Student: Which surface of the target, a PadR-type transcription regulator N-terminal domain, does this nanobody cover?

The target is: MRREMTYLSRIEEILLLAIWKLKENAYGIAIRRQVEKDTGISWLSEAIYAPLSRLKDKGYVTSIKAQRSTEKGGRPRIYYQLSPSGLGKLASLQKVNQSLWEGVPDLKKAAENG

The starting nanobody is: QVQLVESGGGLVQAGGSLRLSCAASGRDFYMYSMGWFRQAPGKERESVAAIGWSGGRIHYADSVKGRFTISRDNSKNTVYLQMNSLKPEDTAVYYCAAGWNPLSWGAEDFQYWGQGTQVTVSS

Computed backbone of the complex, before any changes:
């Protein structure tokens, strides 16, 4: 039986990590802020939401439009969570990343010698 | 897919305490929001308490605030409901539930349900 190996784009991997870190608070603006914190780069909304949609289509994240039904004045937000396959995919990529960096020395030191 | 089994129900006098446990089987327990519901004879099932998958976003029904405490231990795949200062009005079958919604509260937000455990509070 063939196991299918599907690679994510860099932004898709970053988004899965952001959603994981945010726990129950993984809604649009929070995800954008987490990505900016993790990368040090300011991102346009479309650069965040289009890949989120692709992750959802791939089954790696789930979403729900929710608000607190017991409190007045709350605005509905779209919340994201890693699906079990999304978490499994992220764990698989973590393993790949560890392998890719194996044997790579301090690159800052290499760049200083140039 | 998760299977839920409640335990800890029983008969207790008013003012007493019980601790309900809900053992979850299956993978990825830590990914589920958990809730406790109850249904008294002739009444609709109602939300009692809910807890997010990380242990945050805890909610209680007004009728149980200050008396009941929901908690979870992800290392044991278990969610708990500590019920103190019990009243006859708390008599019901209590159900454990699991779901994906981070703001889970109503029954429609939960996909997996236990069989229930009876709690009877005598006056």
């Amino acid at each position: 039986m063939r196991r299918e190996m599907t690679y994510l784009s860099r932004i898709e991997e970053i988004l899965l990590l952001a959603i994981w870190k945010l726990k129950e608070n993984a809604y649009g603006i929070a995800i954008r802020r987490q990505v900016e914190k993790d990368t040090g780069i300011s991102w346009l909304s479309e650069a965040i939401y289009a890949p989120l949609s692709r992750l959802k289509d791939k089954g790696y994240v789930t979403s729900i439009k929710a608000q607190r039904s017991t409190e007045k004045g709350g605005r509905p937000r779209i919340y994201y969570q890693l699906s079990p396959s999304g978490l499994g995919k992220l764990a698989s990529l973590q393993k790949v990343n560890q392998s890719l960096w194996e044997g790579v020395p301090d690159l800052k030191k290499a760049a200083e010698n140039g | 897919q998760v299977q839920l089994v409640e335990s800890g129900g029983g008969l207790v006098q008013a003012g007493g305490s019980l601790r309900l446990s809900c053992a979850a089987s299956g993978r990825d327990f830590y990914m589920y929001s958990m809730g406790w519901f109850r249904q008294a004879p002739g009444k609709e099932r109602e939300s009692v308490a809910a807890i997010g998958w990380s242990g945050g976003r805890i909610h209680y029904a007004d009728s149980v605030k200050g008396r009941f405490t929901i908690s979870r231990d992800n290392s044991k795949n278990t969610v708990y409901l500590q019920m103190n200062s019990l009243k006859p009005e708390d008599t019901a079958v209590y159900y454990c539930a699991a779901g994906w919604n981070p703001l889970s509260w109503g029954a429609e937000d939960f996909q997996y349900w236990g069989q229930g455990t009876q709690v009877t509070v005598s006056s």

Tutor: It covers a patch made of Trp20, Pro84 and Leu87 in the target's helices, Ile64, Tyr79 and Gln81 in its strands, and a loop bearing Lys23 and Glu24. All the structures and outcomes here are computed predictions, untested by experiment. Numbering runs sequentially along each chain, without an antibody scheme.

Student: The starting design is our incumbent, the best so far, and the first step makes S54A and L103Q. In CDR2, Ser54 touches target Lys23 and hydrogen-bonds to Glu24. In CDR3, Leu103 rests on target Ala66, Gln67 and Tyr79. What happens?

Tutor: The pair is expected to hurt, and the binder has no reliable placement. Alanine lacks serine's hydroxyl and glutamine makes a greasy contact polar, so either could be responsible.

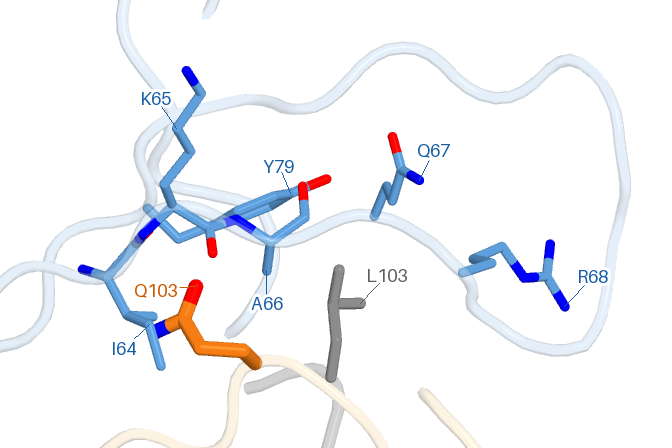
L103Q, overlaid on the earlier pose, near target Ala66, Gln67 and Tyr79, with the old side chain gray, the new one orange and target residues blue. Dashes in these pictures mark polar contacts in a single prediction; the text goes by what most predictions agree on, which may be fewer bonds.

Student: What about G52Y with L103N? Gly52 in CDR2 only grazes target Glu24, and Leu103 has those same neighbors.

Tutor: This is predicted to be harmful, with no dependable binding position. Tyrosine may crowd a tight spot, while asparagine offers target Tyr79 less nonpolar surface.

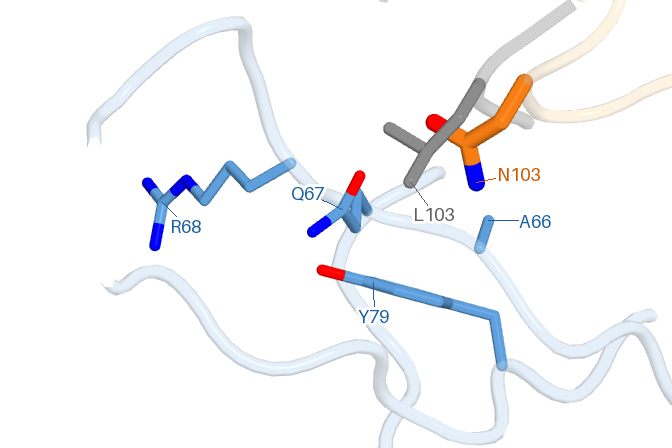
L103N beside target Ala66, Gln67 and Tyr79.

Student: Next come W53H and R57N, both in CDR2. Trp53 lies against target Trp20, Lys23, Glu24 and Gln81, its backbone bonding to Glu24. Arg57 touches target Glu24 and hydrogen-bonds to Asn25.

Tutor: Together they are expected to hurt, leaving the pose uncertain. Histidine probably covers less of the patch, and asparagine gives up a positive charge beside the acidic glutamate.

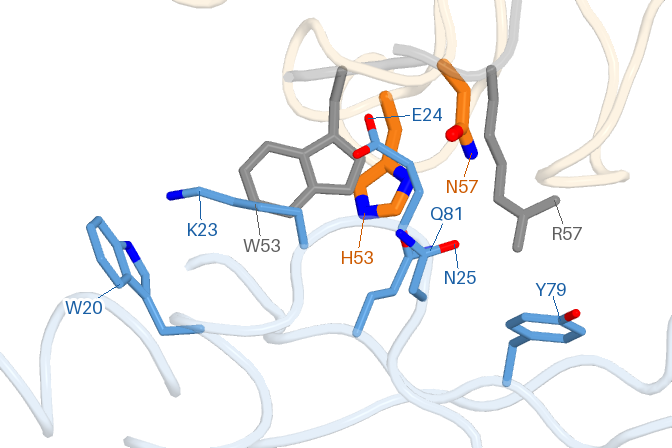
W53H and R57N near target Trp20, Lys23, Glu24 and Asn25.

Student: Suppose R57M replaces that arginine at target Glu24 and Asn25, while N101R replaces CDR3's Asn101, which touches target Ile64?

Tutor: That combination is predicted to be harmful, and no clear complex emerges. Methionine cannot mimic arginine's polar tip, and a new charge may sit poorly against isoleucine.

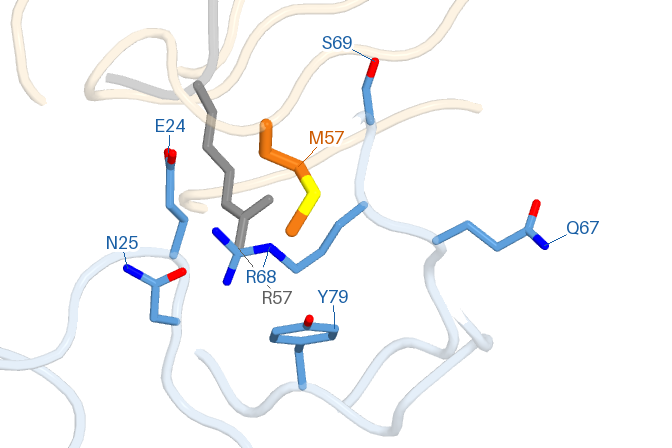
R57M near target Glu24, Asn25 and Tyr79.

Student: And N101P with L103P, where the binder meets target Ile64 and the Ala66, Gln67 and Tyr79 cluster?

Tutor: The prolines are expected to hurt, and the docking becomes unreliable. Proline restricts the backbone and has no amide hydrogen to donate, so CDR3 may lose its shape.

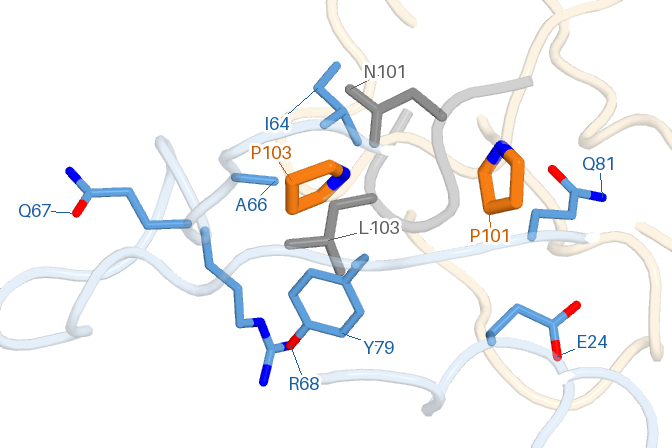
N101P and L103P, overlaid on the earlier pose, near target Ile64, Ala66 and Tyr79.

Student: The next step pairs Y30T with H59W. Tyr30 in CDR1 leans on target Leu87, while His59 in CDR2 has no lasting contact.

Tutor: It is predicted to be harmful, without a trustworthy pose. Threonine may be too short to reach the leucine, though the bulky tryptophan could also be at fault.

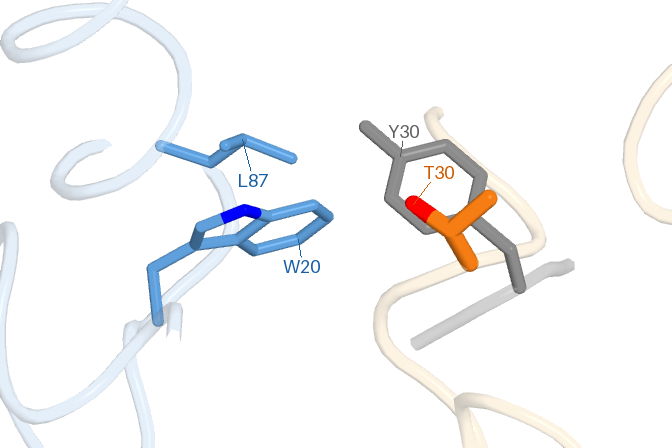
Y30T near target Trp20 and Leu87.

Student: How about W53Q and W105S? Trp53 spans target Trp20, Lys23, Glu24 and Gln81, and CDR3's Trp105 makes no consistent contact.

Tutor: Losing both rings is expected to hurt, and the placement is unresolved. Glutamine, like histidine, probably cannot replace Trp53's broad face, but Trp105 might also support its own loop.

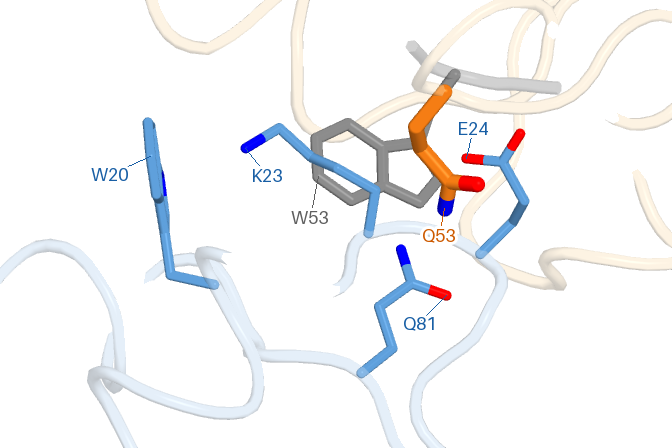
W53Q near target Trp20, Lys23, Glu24 and Gln81.

Student: Then come G56S in CDR2 and F110Y in CDR3. Neither old residue touches the target consistently.

Tutor: These are expected to help, and both carry forward in a new incumbent. Ser56 hydrogen-bonds to target Glu24, while Tyr110 has no steady contact. Binder His59 now meets target Thr70, and binder Arg57 loses its bond to Asn25. A small polar group beside the glutamate plausibly explains the gain, though neither mutation appears alone.

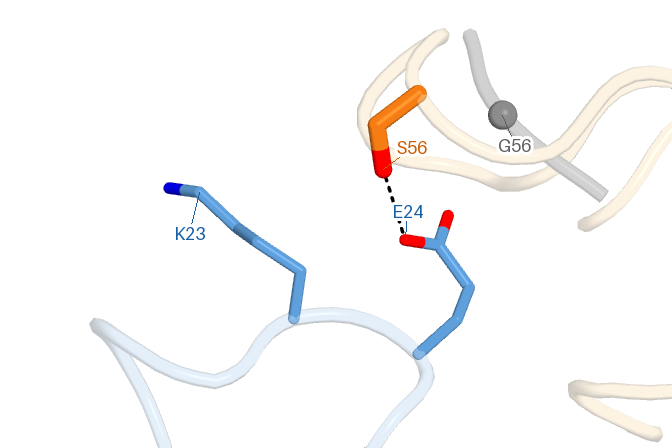
G56S beside target Lys23 and Glu24.

Student: From there, what do W53P and R57Y do? Trp53 now touches target Lys23, Glu24 and Gln81, with its backbone bond to Glu24, and Arg57 just brushes target Glu24 and Thr70.

Tutor: They are predicted to be very harmful, with no credible docking. Proline removes the large ring and may distort CDR2, while tyrosine removes the positive charge.

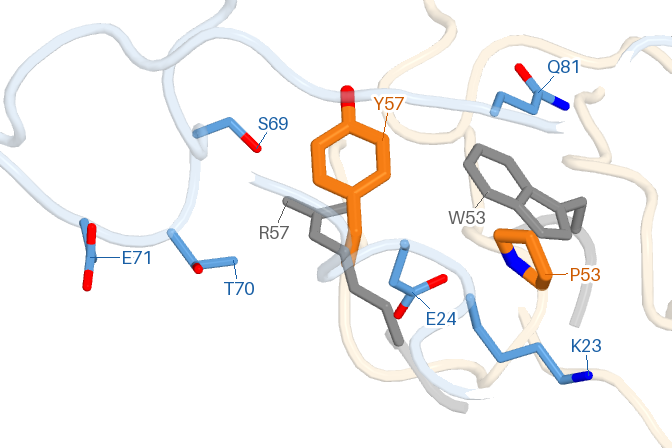
W53P and R57Y near target Lys23, Glu24, Thr70 and Gln81.

Student: Consider N101M with G106D, both in CDR3. Asn101 only skims target Ile64 and Ala66, and Gly106 has no regular partner.

Tutor: This step is expected to help greatly, and both mutations join the incumbent. The pose shifts, with Met101 settling against target Ile64 and bonding through its backbone to Gln81. Asp106 makes no steady contact. Binder Met31, Ser54 and Arg57 gain packing against target Trp20, Glu24 and Tyr79, respectively. Binder Asp28, Met31 and Ser54 let go of target Pro84, Ser83 and Lys23, respectively.

Flexible, nonpolar methionine probably suits the isoleucine better than polar asparagine, charged arginine or rigid proline. Still, Asp106 may contribute indirectly.

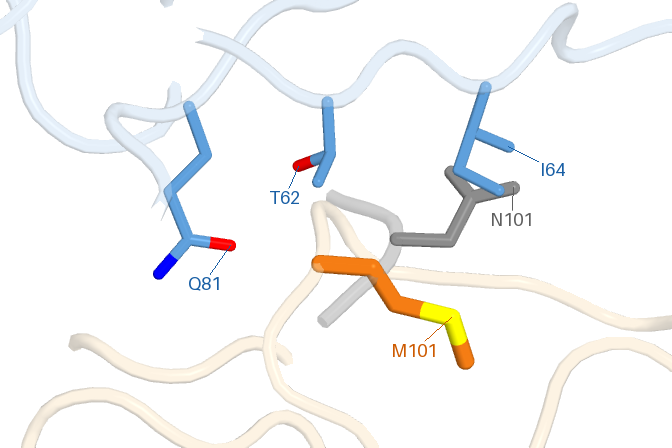
N101M near target Thr62, Ile64 and Gln81, with the old binder overlaid on the new pose.

Student: Now take S56D and W100F. Ser56's backbone bonds to target Glu24. Trp100 in CDR3 lies on target Ser83, Pro84 and Leu87 and hydrogen-bonds to the backbone of Leu82.

Tutor: The pair is expected to hurt badly, and the binder finds no definite position. Aspartate may repel the glutamate, and phenylalanine lacks the ring NH that tryptophan can donate.

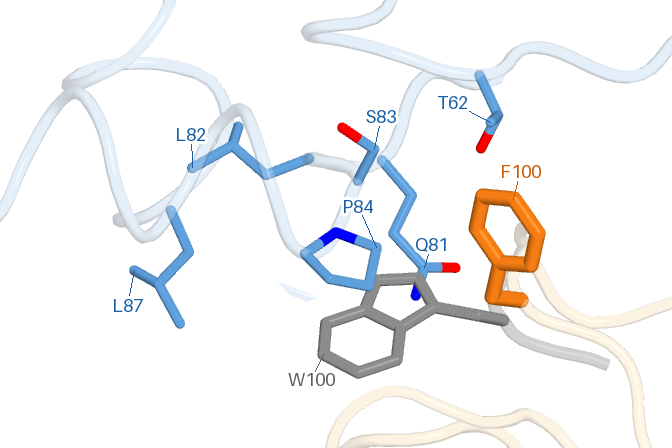
W100F near target Leu82, Ser83, Pro84 and Leu87.

Student: What of M31L and P102L? Met31 in CDR1 contacts target Trp20, Gln81 and Leu87, with a backbone bond to Gln81. Pro102 in CDR3 nestles against target Ile64, Tyr79, Tyr80 and Gln81.

Tutor: They are predicted to be strongly harmful, and the pose moves. Leu31 keeps target Trp20 and Leu87 but loses Gln81, while Leu102 merely grazes Glu24. Binder Trp53, Ser54 and Arg57 lose packing against target Gln81, Glu24 and Tyr79, respectively. New contacts, from binder Ser54 to target Lys23 and binder Leu103 to target Glu24 and Ile64, evidently don't compensate. Both replacements are hydrophobic, so shape probably matters.

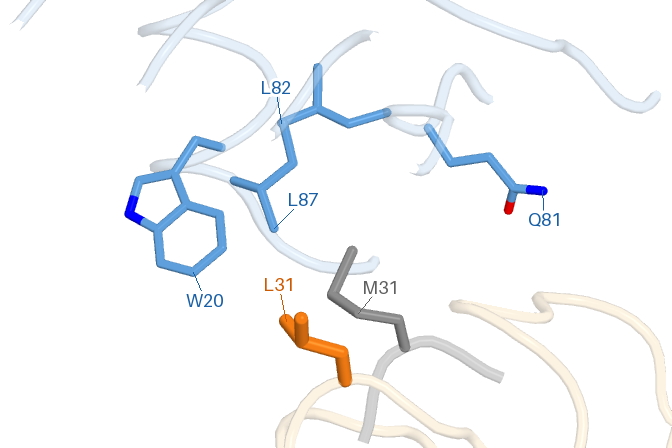
M31L near target Trp20, Gln81 and Leu87.

Student: And G52R with S104D? Gly52 lightly touches target Glu24, and CDR3's Ser104 sits against target Ile64.

Tutor: These are expected to hurt severely, with no convincing complex. Arginine, like tyrosine earlier, may not fit in glycine's place despite its attractive charge. Aspartate would also put a charge against a nonpolar side chain.

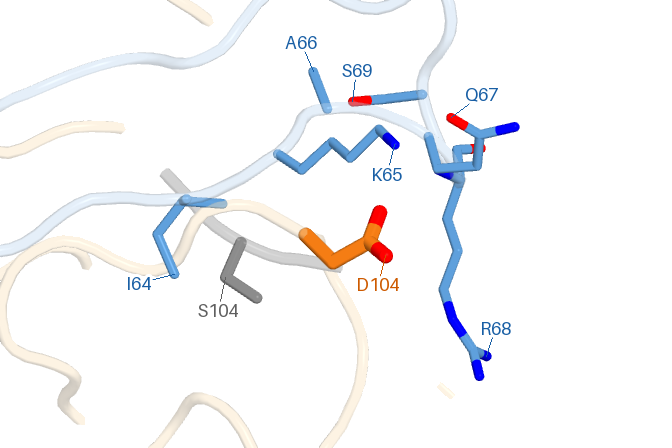
S104D, overlaid on the earlier pose, near target Ile64, Lys65 and Ala66.

Student: Another step combines G55K and W105D. In CDR2, Gly55's backbone bonds to target Glu24, and Trp105 now rests against target Arg68.

Tutor: Although both new charges look complementary, the step is predicted to be very harmful, and the pose is indeterminate. Glycine may permit a turn that lysine resists, and aspartate, like serine before it, lacks tryptophan's broad surface.

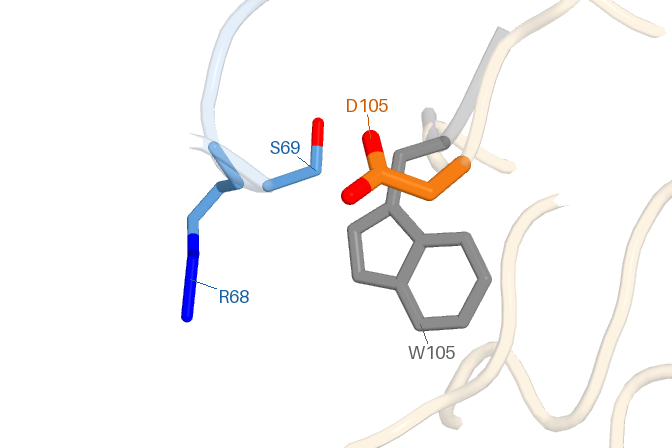
W105D near target Arg68 and Ser69.

Student: What follows from R57W and P102Y? Arg57 lies along target Glu24 and Tyr79, its backbone bonding to Glu24. Pro102 sits against target Ile64 and Tyr79 through Gln81.

Tutor: They are expected to hurt a great deal, and the placement is again doubtful. Tyrosine, like leucine, may be too large for proline's niche. Every Arg57 replacement also drops the charge, though always alongside another mutation.

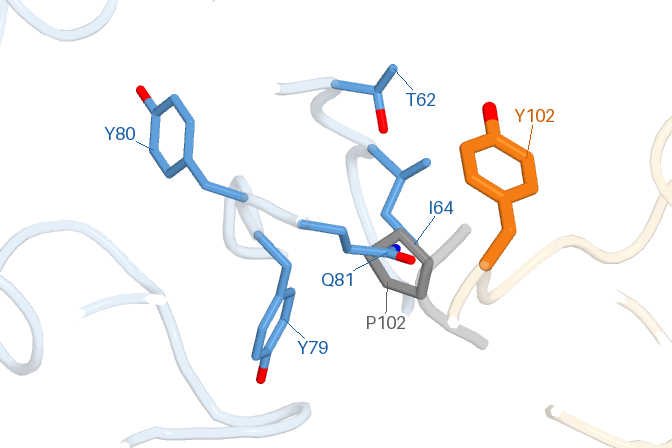
P102Y near target Ile64, Tyr79, Tyr80 and Gln81.

Student: And M31F with S56D? Met31 contacts target Trp20, Gln81 and Leu87, and Ser56's backbone bonds to target Glu24.

Tutor: This is predicted to be highly harmful, with no reliable pose. Phenylalanine, like leucine, may fit less well than unbranched methionine. Aspartate again faces a like charge, but its effect is never isolated.

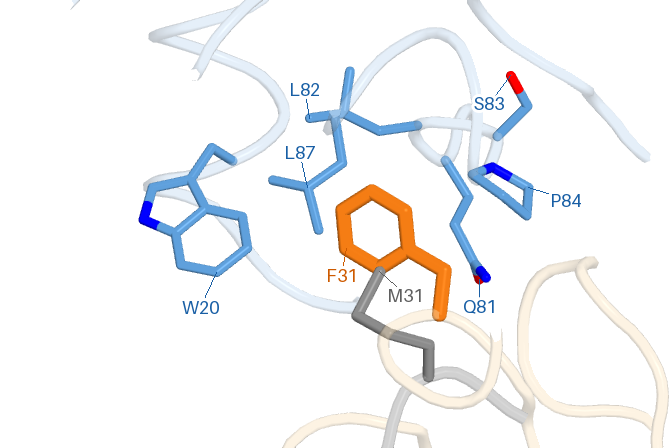
M31F near target Trp20, Gln81 and Leu87.

Student: Which design comes out best overall?

Tutor: The incumbent carrying G56S, N101M, G106D and F110Y. It is predicted to be far better than the start, with moderate confidence in its interface.

Its sequence is: QVQLVESGGGLVQAGGSLRLSCAASGRDFYMYSMGWFRQAPGKERESVAAIGWSGSRIHYADSVKGRFTISRDNSKNTVYLQMNSLKPEDTAVYYCAAGWMPLSWDAEDYQYWGQGTQVTVSS

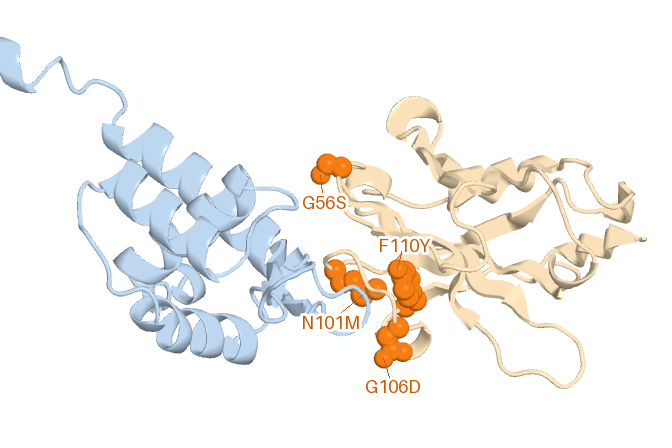
The whole final complex, with the target pale blue, the binder pale orange and side chains that differ from the start as orange spheres.

Student: So what does this target want from a binder?

Tutor: The predictions favor a CDR2 whose backbone wraps target Glu24 in hydrogen bonds. That goes with a broad tryptophan at binder position 53, glycines at 52 and 55, small polar serines at 54 and 56, and arginine at 57.

They also favor closely fitted nonpolar side chains. Binder Met31 meets target Trp20, Gln81 and Leu87, and binder Met101 and Pro102 cover the strands around target Ile64 and Gln81. Binder Trp100 lies on target Pro84 and Leu87 while bonding to Leu82's backbone, and binder Trp105 meets target Arg68.

They disfavor negative charge beside target Glu24, charges against target Ile64, smaller replacements for those tryptophans, new prolines in the contact loops, and extra bulk at binder positions 52, 55 and 102. Because the mutations all come in pairs, each preference remains an inference.